Designing a minibinder against a DUF6265 protein

The target is a DUF6265 domain-containing protein from Niveispirillum, and the sequence used may be just one domain of it. Its binding site spans several strands and neighboring loops, offering arginines, nonpolar patches and exposed backbone.

Target sequence: MSTFSVTRLSGLLLLGLFLALPTGSQASNDPLRSLDWLAGQWVGREGPTRTEQHFMRPGDGVMLGMRRSMSPVRGADTEFMRIVAEPDGSVVYYGQPLGSDAVIPYKLIESGNNMAVFSNTEIAYPQRIVFNRYGGNVVAALEGPDGNGGIRRFRWTWQRAGDAP

Starting 79-residue binder: MEKKYRLLNLFEKPVYDENGDPDDPIYQFYVAVEDLETGEELKFYVGEVDKEDADEYFDKLMNEINEDLDEFVEELEKQ

The two are predicted to dock like this:
């Protein structure tokens, strides 16, 4: 005669205890959590040019992104980027257009609930990359000195994908 | 109520006075929208401010646009 061990009730209780255990630490120390408002799929249009910008949600001190702009005249222009929490506690935006050997770092110098300013004053232009969010709109800007005492600024306004028809 | 417009951009252009301070331009602001019924892109002059007021003015306009874009555009159409 064979006998069967009945451990089913003990296993269920142990699994229930694991599932009921507090999921522990509320370590809200992700240095990029303040940029969560920038995450999403964003779309824009300027004349015949259409732009798609995607920022993934922050995780593990990194926020990945990509941009594609499509022009009937100039074709596609693409860029990969990442925002990185560095070991020294700084936050740096790295942009790399497709086909470029150069990666220019821009350090986060100012941020708010819906605003971030990345800066590099060691180059002539652009010296700032600025993001602002206004509800379902993200405004991206490149800016720097215009040589006449003013600011040369290029702005793009993007809407969250799925809000457009 | 049906939505009439989609925001395409809010942007400014510097204007320099040849005889004035070259470091102190006036900024003229424009809004570009898509007419959702026709698909046409429309551009409106919004206003202008001195250099030192430009960032605050942009912020003010974007908040007004975010609140009600259709009303914002309709006020500009009245001249």
């Amino acid at each position: 005669m064979s006998t069967f061990s009945v451990t089913r009730l003990s296993g269920l209780l142990l699994l229930g205890l694991f599932l009921a255990l507090p999921t522990g630490s509320q370590a809200s120390n992700d240095p990029l959590r303040s940029l969560d408002w920038l995450a999403g799929q964003w779309v824009g249009r300027e004349g015949p040019t259409r732009t798609e910008q995607h920022f993934m949600r922050p995780g593990d001190g990194v926020m990945l992104g990509m941009r594609r702009s499509m022009s009937p005249v100039r074709g596609a222009d693409t860029e990969f980027m990442r925002i990185v929490a560095e070991p020294d506690g700084s936050v740096v935006y790295y942009g790399q257009p497709l086909g470029s050997d150069a990666v220019i770092p821009y350090k986060l110098i100012e941020s708010g609930n819906n605003m971030a300013v990345f800066s590099n004053t060691e180059i002539a232009y652009p010296q700032r990359i600025v993001f602002n969010r206004y509800g379902g709109n993200v405004v991206a800007a490149l800016e720097g000195p215009d040589g006449n005492g003013g600011i040369r600024r290029f702005r793009w306004t993007w809407q969250r994908a799925g809000d457009a028809p | 109520m049906e939505k009439k417009y989609r925001l395409l951009n809010l942007f400014e252009k510097p204007v320099y006075d040849e005889n004035g301070d070259p470091d102190d331009p006036i900024y003229q602001f424009y809004v570009a929208v898509e007419d959702l019924e026709t698909g046409e892109e429309l551009k409106f002059y919004v206003g202008e401010v001195d250099k030192e007021d430009a960032d605050e003015y942009f912020d003010k306009l974007m908040n007004e646009i975010n609140e009600d874009l259709d009303e914002f555009v309709e006020e500009l159409e009245k001249q």

All structures and outcomes here come from computational predictions of the interface, not from measurements. Each mutant makes one change to the current lead, which at first is the starting binder.

The binder's D59, in its first helix, hydrogen bonds to and packs against target Y134. True or false: D59V is predicted to outperform the current lead.

Result: False, it does far worse, and no reliable binding pose emerges. Valine cannot accept a hydrogen bond, which probably matters beside this tyrosine.

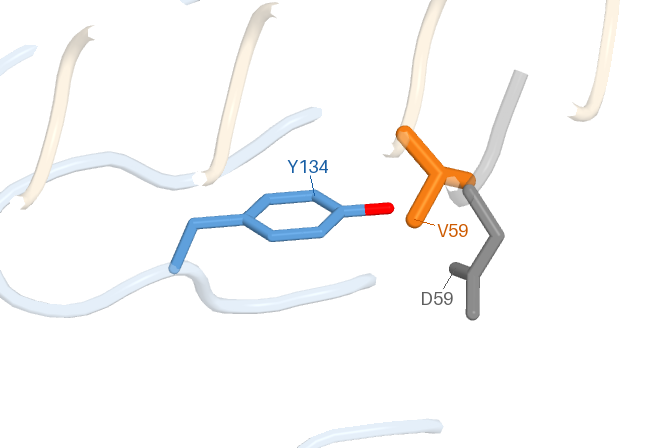
D59V beside target Y134, with the old side chain gray, the new one orange and target residues blue. Each close-up shows one of several predicted models, with close polar atoms joined by dashes; some don't hold up in repeat predictions, and the text doesn't count them.

On the binder's first strand, E12 forms salt bridges with target R153 and R155. Does E12D improve predicted binding?

Result: Yes, it goes up, and this mutant becomes the current lead. D12 keeps both bridges, and binder Y16 gains a hydrogen bond to the backbone of target G150. The shorter acid may let the binder settle more snugly, although binder R6 and D55 now sit near like charges, target R45 and E143.

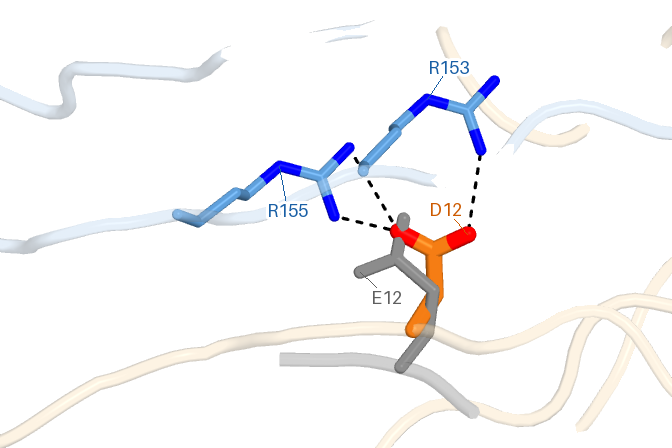
E12D with target R153 and R155.

The binder's D12 now pairs with those two arginines. Does D12N do anything to predicted binding?

Result: Yes, it weakens it sharply, leaving the binder's placement uncertain. Asparagine is nearly the same size but neutral, which suggests that the charge is what counts.

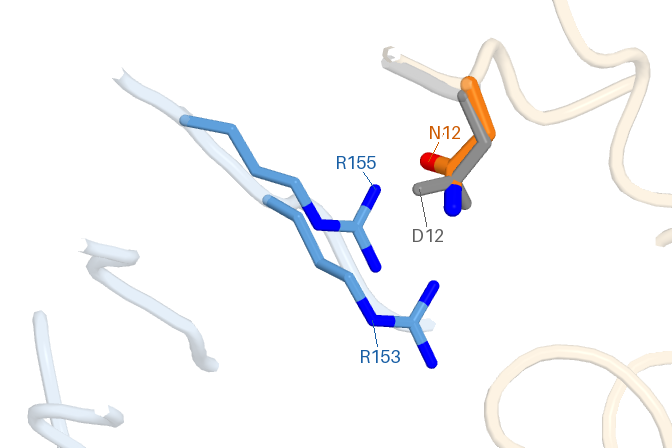
D12N laid onto the earlier design's pose, with target R153 and R155.

The binder's helical N66 only grazes target Y134, G135, G136 and N137. True or false: N66Y would beat the current lead in predicted binding.

Result: False, it falls far behind. Y66 packs against target Y134 and G135, and binder D23 gains contact with target G149. These added contacts do not explain the loss, though the ring may be too bulky here.

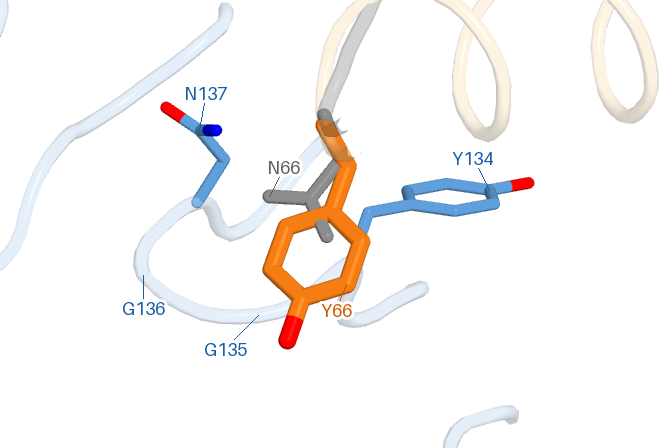
N66Y with target Y134, G135, G136 and N137.

L10, on the binder's first strand, lightly brushes target R155 and T157. Is L10Y expected to bind better?

Result: No, much worse, and the model finds no convincing pose. The larger ring may crowd the interface or disturb the binder's own packing.

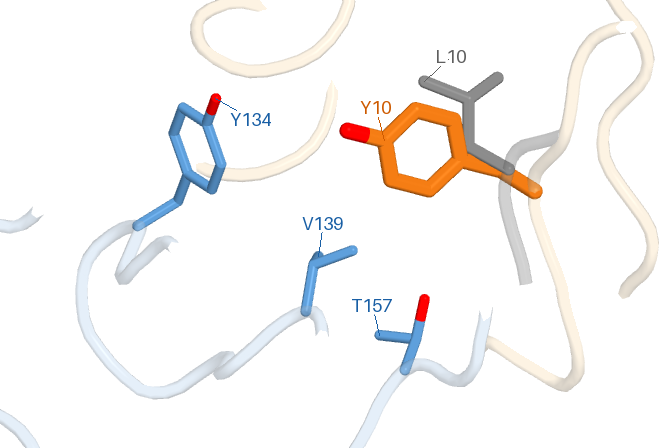
L10Y laid onto the earlier design's pose, with target Y134, V139 and T157.

From a binder loop, Y16 hydrogen bonds to target D146 and the G150 backbone, and rests against N148. Does Y16N alter computed binding?

Result: Yes, it weakens it greatly. N16 makes no lasting target contact. Binder D59 and M62 gain some packing, but D12 loses its bridge to target R153, and binder R6 and P25 lose contacts too. Asparagine is probably too short to reach the target loop.

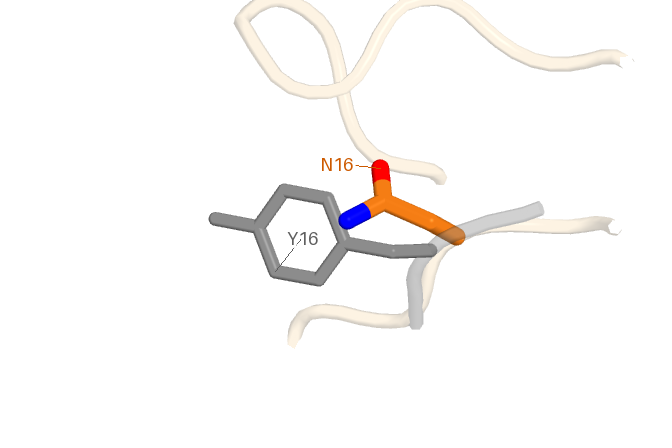
Y16N, with the old binder laid onto the new pose and no target residue close enough to draw.

The current lead still has Y16 against that target loop. True or false: Y16W is predicted to bind more strongly.

Result: False, it binds far more weakly. W16 only skims target D146 and N148, though binder L8 gains packing on target R45. With both replacements failing, the position seems to need tyrosine's combination of reach and a hydroxyl tip.

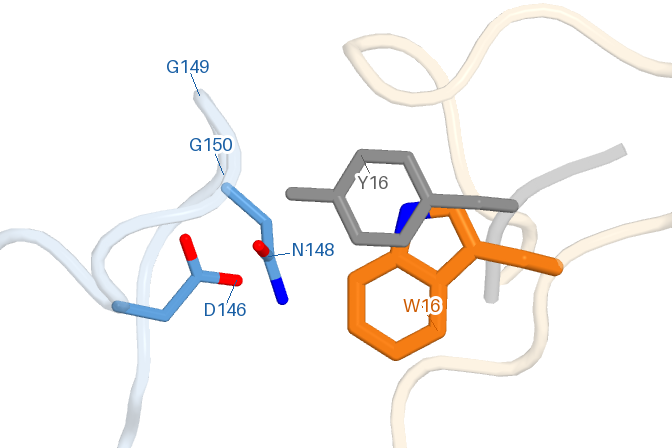
Y16W with target D146, N148, G149 and G150.

L7, on the binder's first strand, packs against target T157 and makes a backbone hydrogen bond to Q159. Does L7Q raise predicted affinity?

Result: No, it drops steeply, with no dependable pose. Glutamine has the same backbone groups, so the likely loss is leucine's nonpolar packing.

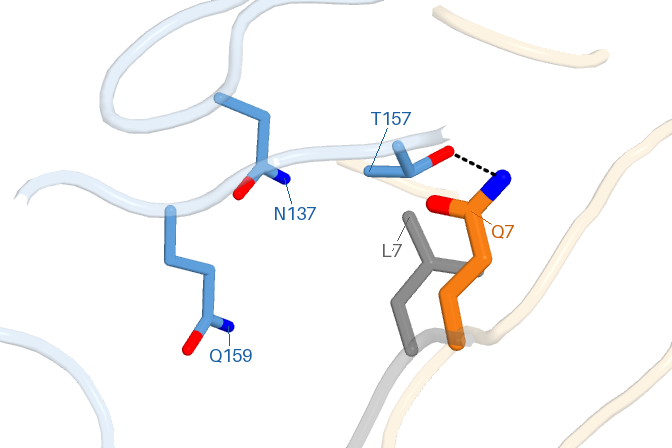
L7Q with target N137, T157 and Q159.

The binder's helix presses F58 against target Y134, V139 and R155. Does F58L make any difference to modelled binding?

Result: Yes, it becomes much weaker. L58 retains only R155. Other contacts shift, with binder N9 and L10 gaining hydrogen bonds to target T157 and binder Y16 leaving target N148. Leucine appears too small to cover the patch that the ring spans.

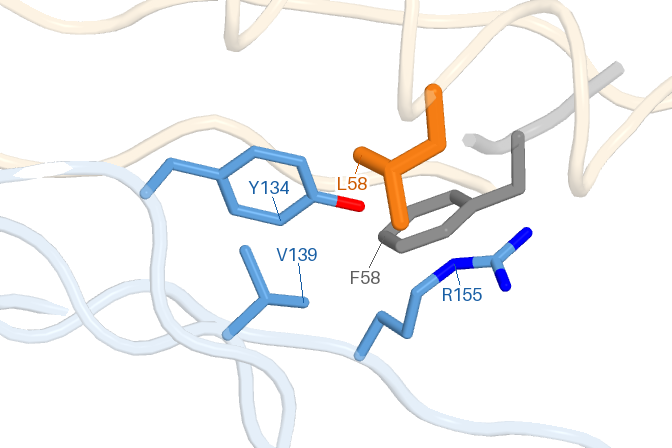
F58L with target Y134, V139 and R155.

R6, on the binder's first strand, packs against target P165 and lies near the like charge of target R45. True or false: R6E would outperform the current lead in the prediction.

Result: False, it underperforms, though less severely than the earlier losing mutants. E6 holds no stable target contact. Reversing the charge creates no bridge to R45, and the lost packing may contribute to the decline.

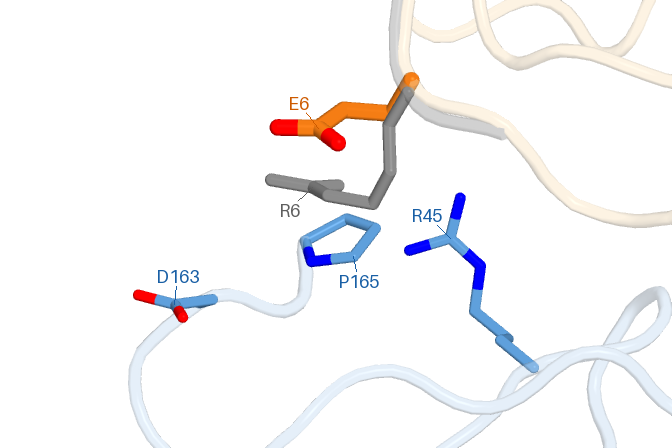
R6E with target R45, D163 and P165.

P25, in a binder loop, sits against target G150. Does P25G help predicted binding?

Result: No, it is far worse. G25 slips out of contact, binder Y16 loses its hold on target N148 and G150, and binder Y27 loses its hydrogen bond to the backbone of target I151. Binder L8 does gain packing on target R45. Proline's rigidity probably keeps the neighboring contacts lined up.

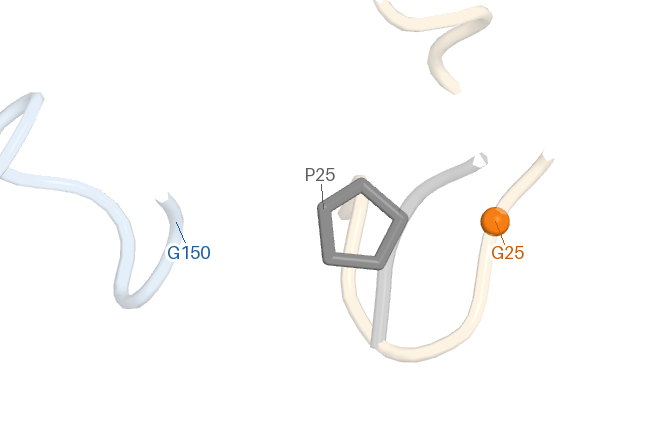
P25G with target G150.

Back on the binder's first strand, D12 bridges target R153 and R155. Does D12S affect computed binding?

Result: Yes, it weakens it severely, and the pose becomes unreliable. Both acids hold the arginines while both neutral replacements fail, so a polar group alone seems insufficient.

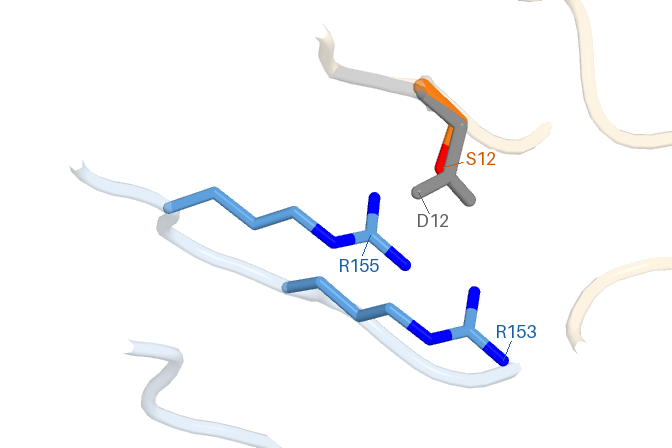
D12S laid onto the earlier design's pose, with target R153 and R155.

On the same binder strand, N9 hydrogen bonds to target T157 and the R155 backbone. True or false: N9K is expected to bind better than the current lead.

Result: False, it does far worse. K9 keeps the bond to the R155 backbone and forms a salt bridge with target E46, while binder D55 gains one with R155. But K9 misses T157, binder D12 loses target R153, and binder Y16 loses target D146 and N148. The long side chain may shift the binder away from better contacts.

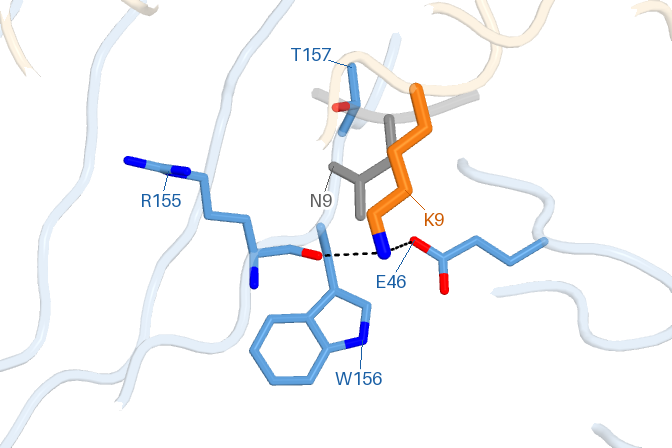
N9K with target E46, R155, W156 and T157.

The binder keeps N9 and its bonds to target R155 and T157. Does N9A strengthen modelled binding?

Result: No, it is much weaker, with no trustworthy pose. Alanine has no side-chain hydrogen bonding to offer. Together with the lysine result, this suggests that a compact amide suits the position.

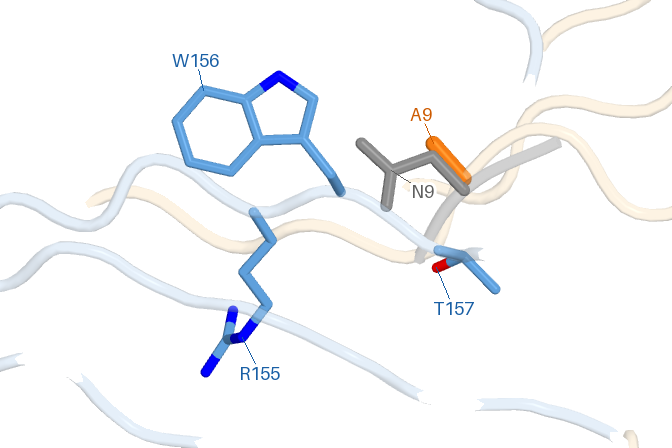
N9A laid onto the earlier design's pose, with target R155, W156 and T157.

In the current lead, E41 on the binder's third strand hydrogen bonds to the backbone of target G47. Does E41D do anything to predicted binding?

Result: Yes, it strengthens it, and this mutant becomes the current lead. D41 trades that bond for a salt bridge with target R45. Binder L8 also packs against R45, while binder R6 moves away from both R45 and target P165. The shorter acid probably places its charge better, and relief of the repulsion from R6 may help.

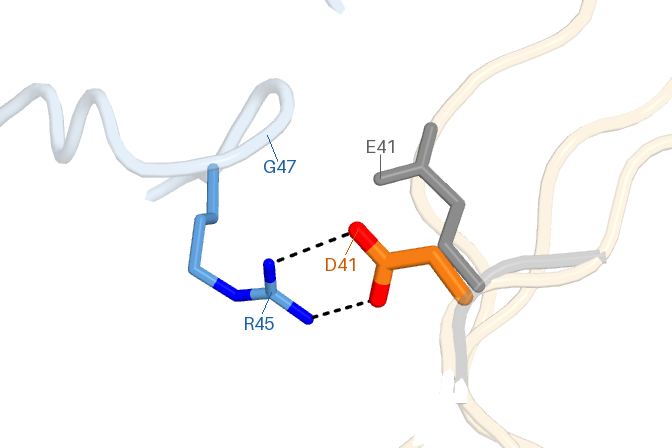
E41D with target R45 and G47.

The best design overall carries E12D and E41D. It is predicted to bind far better than the starting binder, with a confidently modelled interface.

Final sequence: MEKKYRLLNLFDKPVYDENGDPDDPIYQFYVAVEDLETGEDLKFYVGEVDKEDADEYFDKLMNEINEDLDEFVEELEKQ

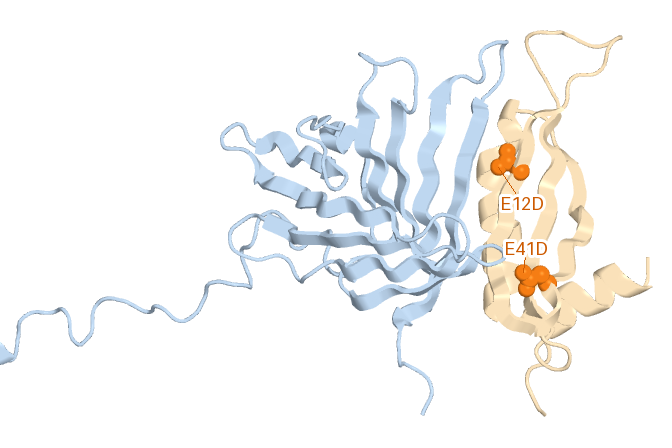
The whole final complex, with the target pale blue, the binder pale orange and the side chains that differ from the start as orange spheres.

The predictions favor acids facing this target's arginines: binder D12 against R153 and R155, and binder D41 alongside E34 against R45. Aspartate beats glutamate at both 12 and 41. They also favor nonpolar packing from binder L7 on target T157 and from binder F58, with M62, on target Y134 and V139. For hydrogen bonds, they prefer the binder's N9 amide at target R155 and T157, its D59 acid at target Y134, and its Y16 at the target loop from D146 to G150, supported by a rigid P25.

In the binder, the predictions argue against neutralizing position 12, reversing the charge at 6, making 7 polar or 59 nonpolar, shrinking 58, loosening 25, replacing N9 or Y16, and putting tyrosine at the lightly touching positions 10 and 66. A new contact is no guarantee of better predicted binding, especially when established ones are lost with it.